Tuning a nanobody against an EsaB/YukD family protein

The target is an EsaB/YukD family protein from Lachnospiraceae, possibly one domain of it: MILVDIYIPSVDKNYDFQVNENISVDNLTMEISEMIGNETKSGKIRETEDFMLCSLDQNKVLKKYNTLKDCGIKNGSRLMLV

The starting nanobody, numbered sequentially along its chain: QVQLVESGGGSVQAGGSLRLSCAASGRTDSIYTMAWFRQAPGKERENVAVILLSGGTIYYAESVKGRFTISRDNAKNTVYLQMNSLKPEDTAVYYCAARVGSYGSAIDSSYYDYWGQGTQVTVSS

A model of the two together, with the target as the first chain:
């Protein structure tokens, strides 16, 4: 388990999550969306393929089928979900 | 139908520790999220900790971060809350909750489908 800080611009808020470093980027993206809220104004659920997980430390979009460990994400990493 | 039973509540002195358990029974294969909430007298129910059961992502309320640990027994439908460094402000009824869908927010109590009856935690100074 590693501690990551995730900025989510849609709600303009930072969250600390404890996550498994072997989780894939796409699965983590889904879980963060479900943690904070995934309903649009029209009541539709935003799909995980609509989100990108970015590393603020590496200044790049993370590949969605890689694990966080494969992407070099570790304790204290700063991420953004868009 | 899911039933949740909390256990492990009680009275301790400030600085002490307690471990709460929440056993889920019934149709537990549809449970997506489990969480602990608490309600102190005269206050609204508030989130304490959340665990997503598929990937294991965890959230803690700021007031308990570093002191409380949520965990799951992989072999059982049981979730634990290890509470260390307890303060009088932690005095509340603690509720286990389960959410079967992924709709809404796992931090928001209004999206939880099943609730236990609660267990009292009292921390004396």
């Amino acid at each position: 388990m590693i501690l990551v800080d995730i900025y989510i611009p849609s709600v303009d808020k930072n969250y600390d999550f404890q996550v498994n470093e072997n989780i894939s980027v796409d699965n983590l993206t889904m879980e963060i969306s479900e943690m904070i809220g995934n309903e649009t104004k029209s009541g539709k659920i935003r799909e995980t393929e609509d989100f990108m997980l970015c590393s603020l430390d590496q200044n790049k979009v993370l590949k969605k089928y890689n694990t966080l460990k494969d992407c070099g994400i570790k304790n204290g990493s700063r991420l953004m979900l868009v | 139908q899911v039933q949740l039973v909390e256990s492990g509540g009680g009275s301790v002195q400030a600085g002490g520790s307690l471990r709460l358990s929440c056993a889920a029974s019934g149709r537990t294969d549809s449970i997506y999220t489990m969480a602990w909430f608490r309600q102190a007298p005269g206050k609204e129910r508030e989130n304490v900790a959340v665990i997503l059961l598929s990937g294991g992502t965890i959230y803690y309320a700021e007031s308990v971060k570093g002191r409380f640990t949520i965990s799951r027994d992989n072999a059982k439908n049981t979730v634990y809350l290890q509470m260390n460094s307890l303060k009088p402000e932690d005095t509340a009824v603690y509720y286990c909750a389960a959410r079967v869908g992924s709709y809404g927010s796992a931090i928001d109590s209004s999206y939880y489908d099943y609730w236990g009856q609660g267990t009292q935690v009292t921390v004396s100074s």

Nothing here is measured: every structure and every outcome is a computed prediction.

Round 1. The first substitution is Y103K, in the binder's CDR3, where the tyrosine hydrogen-bonds to target E39 and rests against E39 and I45. The predicted effect on affinity is beneficial, and Y103K enters the baseline. The lysine still touches both residues and forms a salt bridge with E39. A long chain tipped with a positive charge probably suits a spot where a hydrophobic residue neighbors an acidic one.

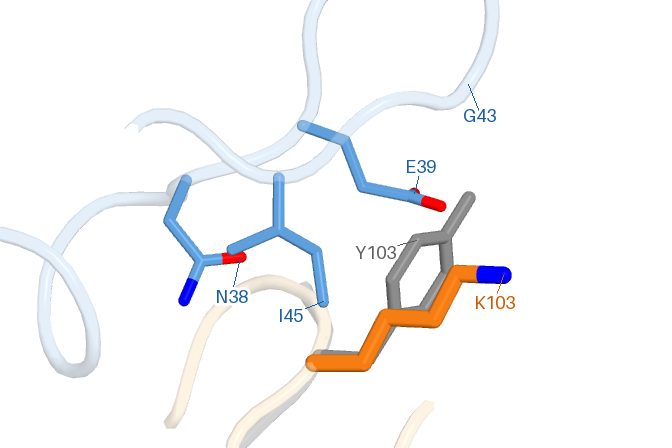
Y103K near target N38, E39, G43 and I45, with the old side chain in gray, the new one in orange and target residues in blue. Throughout, dashed lines are the polar contacts of just the one model drawn; some don't hold up in repeat predictions, and the text doesn't count them.

Round 2. S54A changes a CDR2 serine that, in the current baseline, only grazes target E31. The predicted affinity with S54A exceeds that of the baseline, so the alanine stays. It makes just as little contact with E31, while elsewhere binder Y111 now leans on target E39. The local contacts don't explain the gain.

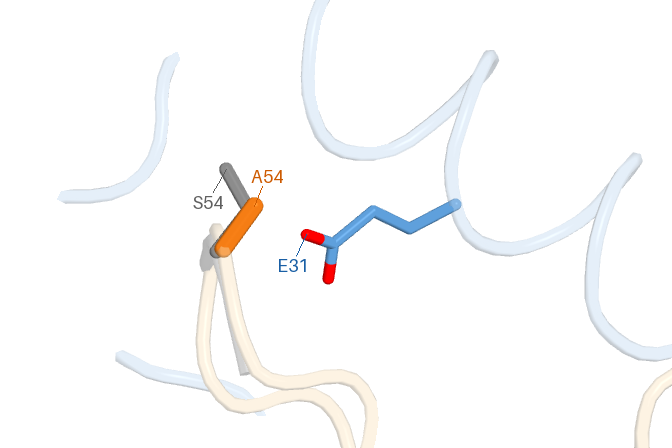
S54A beside target E31.

Round 3. G55V, I107D and Y111F come together. In CDR2, the backbone of G55 hydrogen-bonds to target E31; in CDR3, I107 rests on target M35, and Y111 touches and hydrogen-bonds to target E39. Applied to the baseline, the trio is predicted to strongly disfavor binding and is dropped. The variant has no reliable modelled position on the target. Valine could strain the loop, aspartate brings negative charge to an acidic surface, and phenylalanine lacks the bonding hydroxyl, but their effects can't be separated.

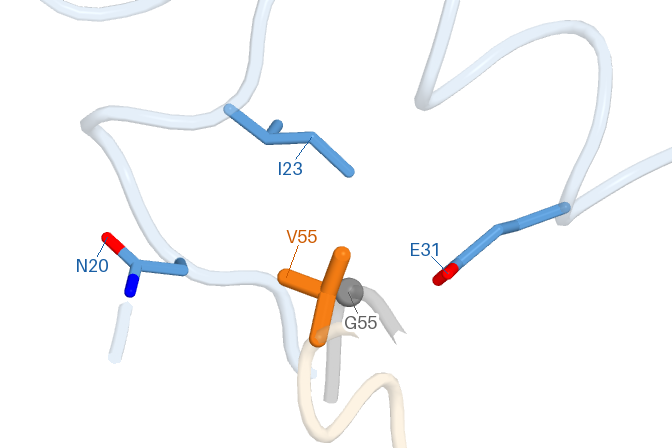
G55V, laid onto the earlier design's pose, with target N20, I23 and E31.

Round 4. Next are I58T and Y59D in CDR2, with S105P in CDR3. I58 touches target M1 and pairs backbones with Q18, Y59 lies against target F17 and M35, and S105 hydrogen-bonds to the M35 backbone. With these substitutions, the predicted association deteriorates sharply, and the baseline stands. How the variant would sit is uncertain. Trading an aromatic ring for a charge beside two hydrophobic residues is one plausible cause, though either other change could contribute.

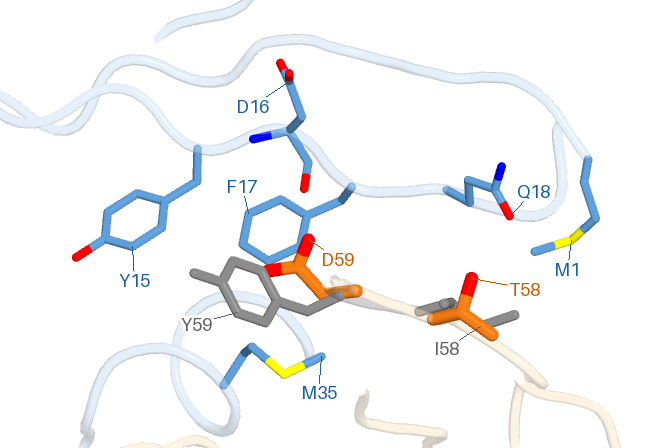
I58T and Y59D, laid onto the earlier design's pose, with target M1, Y15, D16, F17, Q18 and M35.

Round 5. This round combines T57D, G104S and Y111R. T57, in CDR2, contacts target F17 and E31, bonding to E31 through both side chain and backbone. G104, in CDR3, makes backbone hydrogen bonds to target N38, and Y111 holds E39. The set greatly weakens predicted affinity and is discarded. Again, no trustworthy pose emerges. An aspartate at 57 would likely repel E31, but the two CDR3 changes may matter as well.

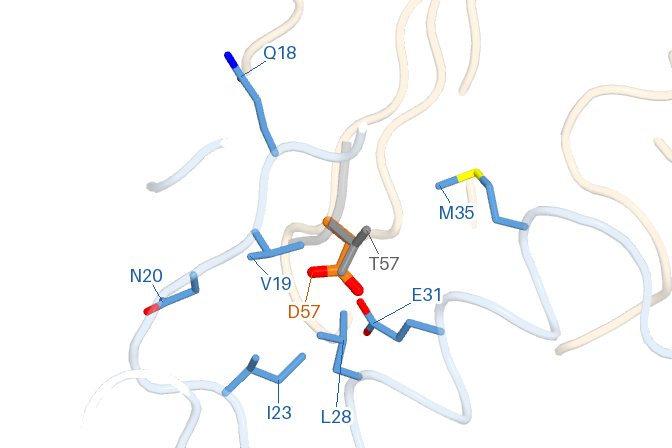
T57D, laid onto the earlier design's pose, with target Q18, V19, N20, I23, L28, E31 and M35.

Round 6. S102T adds a methyl group to a CDR3 serine that rests on target E34 and bonds to N38 through its backbone. When it is introduced into the baseline, predicted binding is essentially unchanged, so the serine remains. Threonine makes the same contacts, which suggests that the extra methyl fits but adds little.

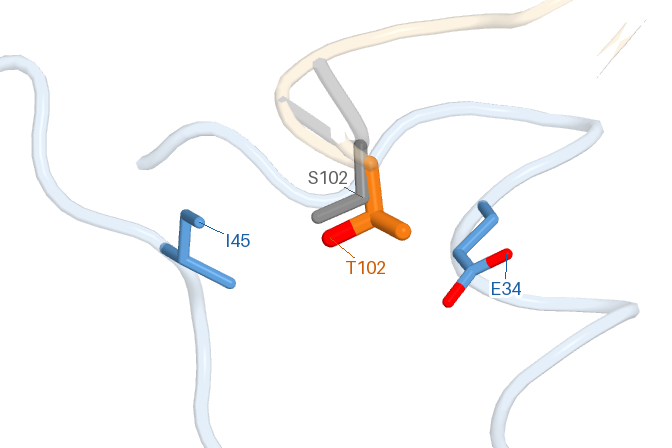
S102T with target E34 and I45.

Round 7. K103R, S105R and A106P all fall in CDR3. By now K103 lies against target E39 and I45 and hydrogen-bonds to the G43 backbone. S105 bonds to the M35 backbone, while A106 touches M35 and makes backbone bonds with E34 and M35. The predicted effect on affinity is severely detrimental, and none is kept. R103 forms a salt bridge with target E47 instead, R105 lies on I36 and G37, and P106 touches E34 and M35 without the backbone bonds. Binder S102 and G104 also lose bonds to N38. Proline has no backbone NH to donate, which may help unseat the loop, though the arginines could share responsibility.

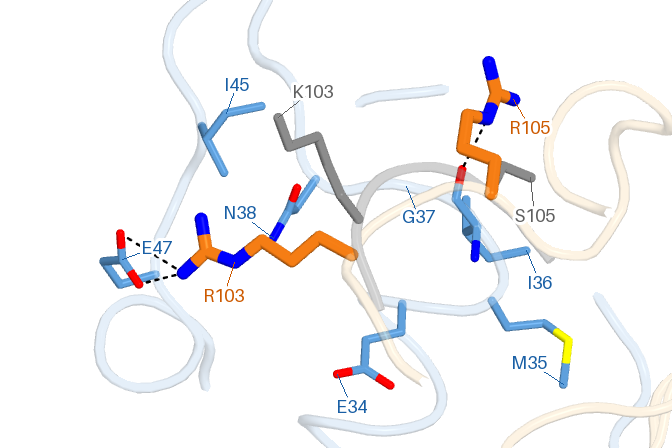
K103R and S105R with target E34, M35, I36, G37, N38, I45 and E47.

Round 8. K103S, G104F and Y111S replace the CDR3 residues that meet target N38, E39, G43 and I45. The variant's predicted affinity trails that of the baseline, which is retained. Neither serine keeps a steady contact, and F104 only brushes target E34. Binder I107 gains a backbone bond with M35, but S102 lets go of E34 and N38. The serines are probably too short to reach E39, and the ring may not fit where glycine did.

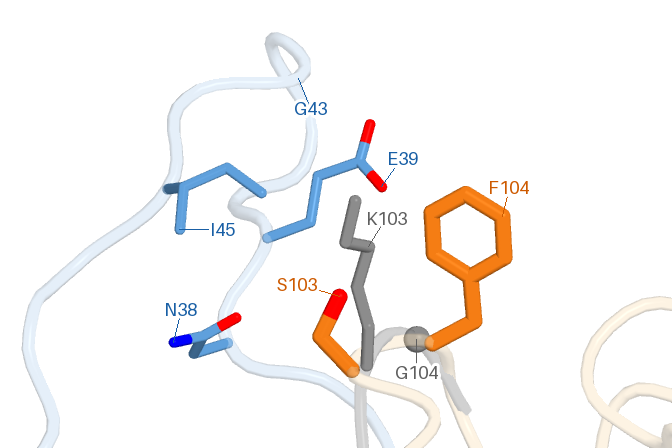
G104F and K103S with target N38, E39, G43 and I45.

Round 9. I58L, S105G and Y111F alter the residues that engage target M1 and Q18, the M35 backbone, and E39, respectively. Applied to the baseline, they heavily disfavor binding in the prediction and are set aside. L58 keeps the backbone pairing and touches both M1 and Q18. G105 bonds to the E34 backbone instead, and F111 loses its contact. Binder S102 leaves E34 and N38, K103 slips off E39, and binder I107 now touches target Y15. Binder E62 also ends up near the like-charged target D16. The trouble seems centered on CDR3, where two bonding hydroxyls are gone.

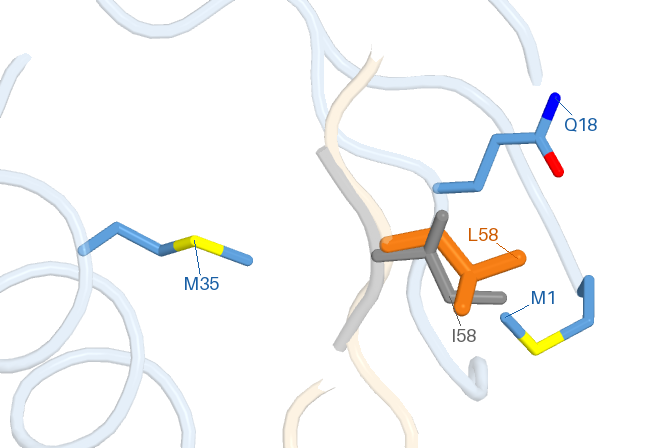
I58L with target M1, Q18 and M35.

Round 10. A54L enlarges the CDR2 alanine that sits just within reach of target E31. With A54L, the modelled association seems to deteriorate, so alanine stays. Leucine also hardly touches E31, while binder K103 loses its bond to G43 and Y111 no longer leans on E39. The extra bulk buys no contact and may shift the binder indirectly.

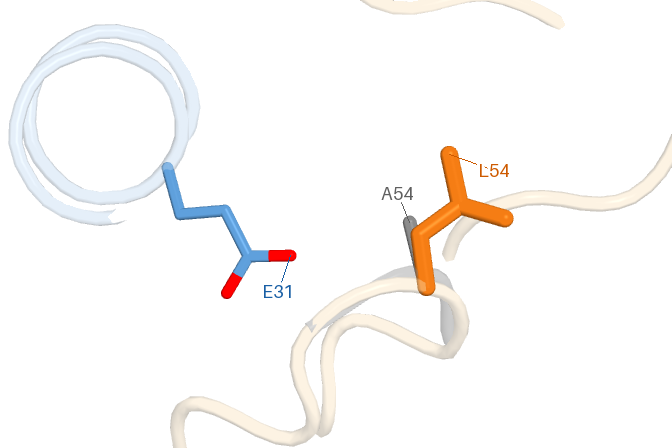
A54L beside target E31.

Round 11. V100T changes a CDR3 valine with no steady target contact. It leaves predicted affinity about as it is and isn't adopted. The threonine makes no steady contact either, so a swap of similar size here probably goes unnoticed by the target.

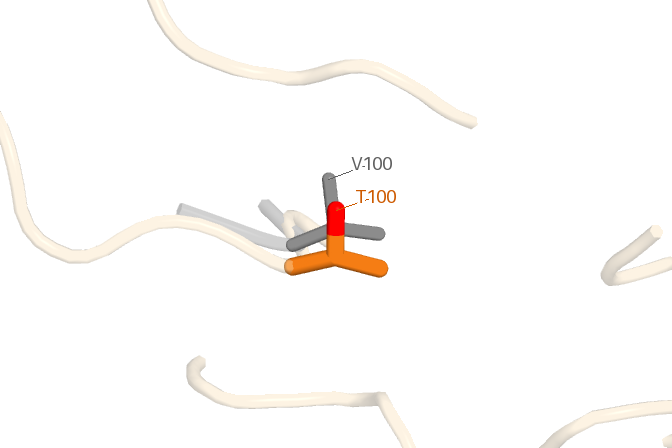
V100T, with no target residue close enough to be drawn.

Round 12. Y111K replaces the CDR3 tyrosine that touches and hydrogen-bonds to target E39. When it is introduced, predicted binding is greatly weakened, and the baseline holds. The lysine finds no steady partner. Binder R99 picks up the E34 backbone and S105 touches I36, but S102 loses N38, and K103 comes away from E39 and G43. Unlike at 103, a positive charge fails to replace tyrosine here, perhaps because the rigid ring and its hydroxyl help position the whole loop.

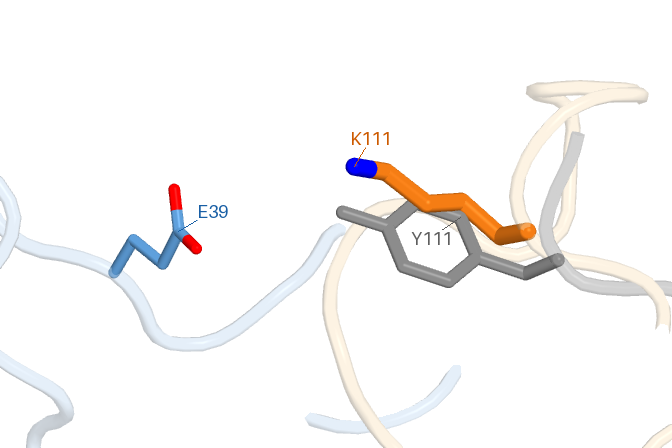
Y111K with target E39.

Round 13. Y32K in CDR1 joins S102T and I107R in CDR3. Y32 bonded to target E34 in the starting design but now has no steady contact; S102 meets E34 and N38, and I107 rests on M35. The predicted effect on affinity is beneficial, and all three enter the baseline. K32 has no steady contact, T102 keeps the serine's, and R107 hydrogen-bonds to the backbones of target M35 and I36. Binder L52 gains contact with E34, while A106 loses its backbone bond to M35. Arginine may suit the carbonyls at the end of this target helix, and added positive charge may complement the acidic surface. S102T was neutral alone, which points toward the other two without singling out either.

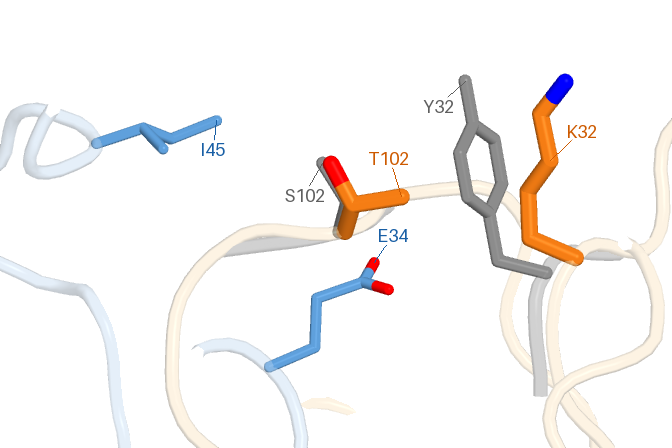
S102T and Y32K with target E34 and I45.

Round 14. G104A adds a methyl group to the CDR3 glycine whose backbone bonds to target N38. Its predicted affinity falls far short of the baseline's, so glycine stays. A104 loses those bonds and merely skims E34. Binder T102 leaves E34 and N38, K103 leaves E39, and Y111 gains contact with E34. The loop probably needs glycine's small size or backbone freedom, which also fits the poor results of the sets containing G104S and G104F.

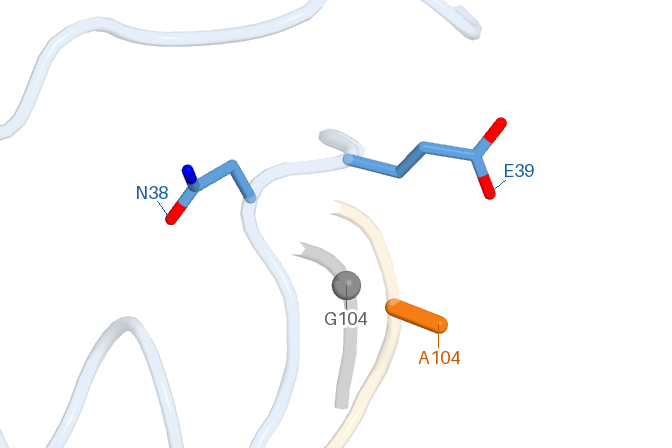
G104A with target N38 and E39.

Round 15. Y111F, now alone, removes the hydroxyl from the tyrosine that touches and bonds to target E39. Applied to the baseline, it is predicted to disfavor binding and is not kept. F111 has no steady contact. Binder R107 gains a contact with M35, but L52 loses E34, and K103 loses E39 and G43. The ring alone appears insufficient, with the hydroxyl likely anchoring this part of CDR3.

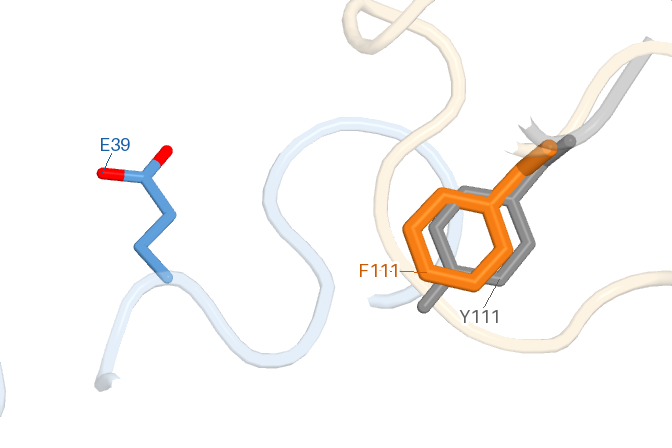
Y111F with target E39.

Round 16. G56F in CDR2 comes with K103T and S105R in CDR3. G56 lightly brushes target M1, Q18 and E31; K103 meets E39, I45 and G43; and S105 bonds to the M35 backbone. With this set, the predicted association deteriorates steeply, and the baseline is unchanged. F56 adds no real contact, T103 has no steady partner, and R105 touches I36 and bonds to its backbone. Binder T102 and G104 lose bonds to N38, and Y111 picks up E34. Shortening 103 and enlarging 105 probably displace the loop, though neither is tested alone.

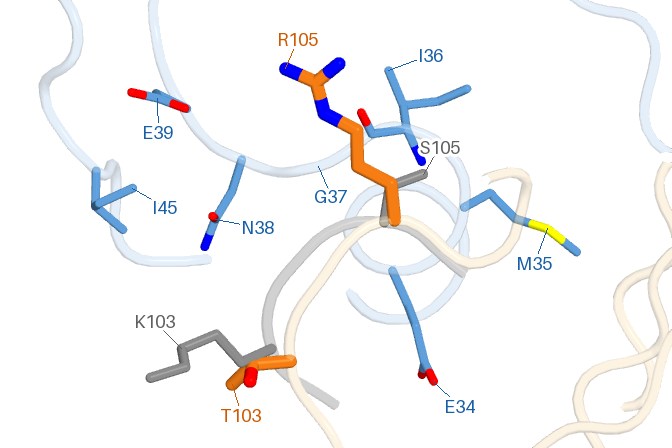
S105R and K103T with target E34, M35, I36, G37, N38, E39 and I45.

The best design is the one from round 13. It carries Y32K, S54A, S102T, Y103K and I107R, has a confidently modelled interface, and is predicted to bind far better than the starting nanobody.

Its sequence: QVQLVESGGGSVQAGGSLRLSCAASGRTDSIKTMAWFRQAPGKERENVAVILLAGGTIYYAESVKGRFTISRDNAKNTVYLQMNSLKPEDTAVYYCAARVGTKGSARDSSYYDYWGQGTQVTVSS

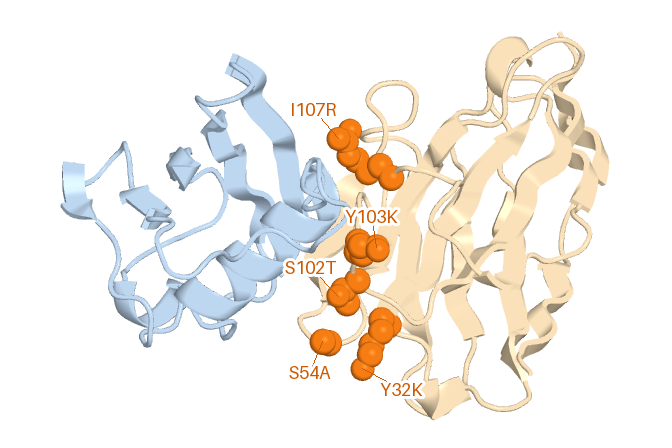
The final complex, with the target in pale blue, the binder in pale orange and side chains that differ from the start as orange spheres.

So what does this target want? The predictions favor a binder that surrounds target M35 with hydrophobic groups, here V50, L52, Y59 and A106, with Y59 also covering target F17. In CDR2, G55 and T57 hydrogen-bond to target E31, and I58 pairs backbones with Q18, while framework K65 forms a salt bridge with target D16. These residues are never changed alone, so their roles are inferred mainly from the modelled contacts. At 54, alanine is favored over serine and leucine.

In CDR3, the predictions favor glycine at 104 for backbone bonds to target N38, lysine at 103 along E39 and I45, and tyrosine at 111 with its hydroxyl on E39. Serine and threonine both suit 102, and S105 and A106 hold the target backbone at M35 and E34. Arginine at 107 and lysine at 32 are favored as part of a combination.

The clearest things to avoid are a side chain at 104, loss of the tyrosine at 111 and bulk at 54. On weaker evidence from combined substitutions, the predictions also disfavor aspartate at 57, 59 or 107, proline at 105 or 106, arginine at 105 and short side chains at 103. Positive charge seems to help against this acidic surface only when CDR3 keeps its hold on N38 and E39.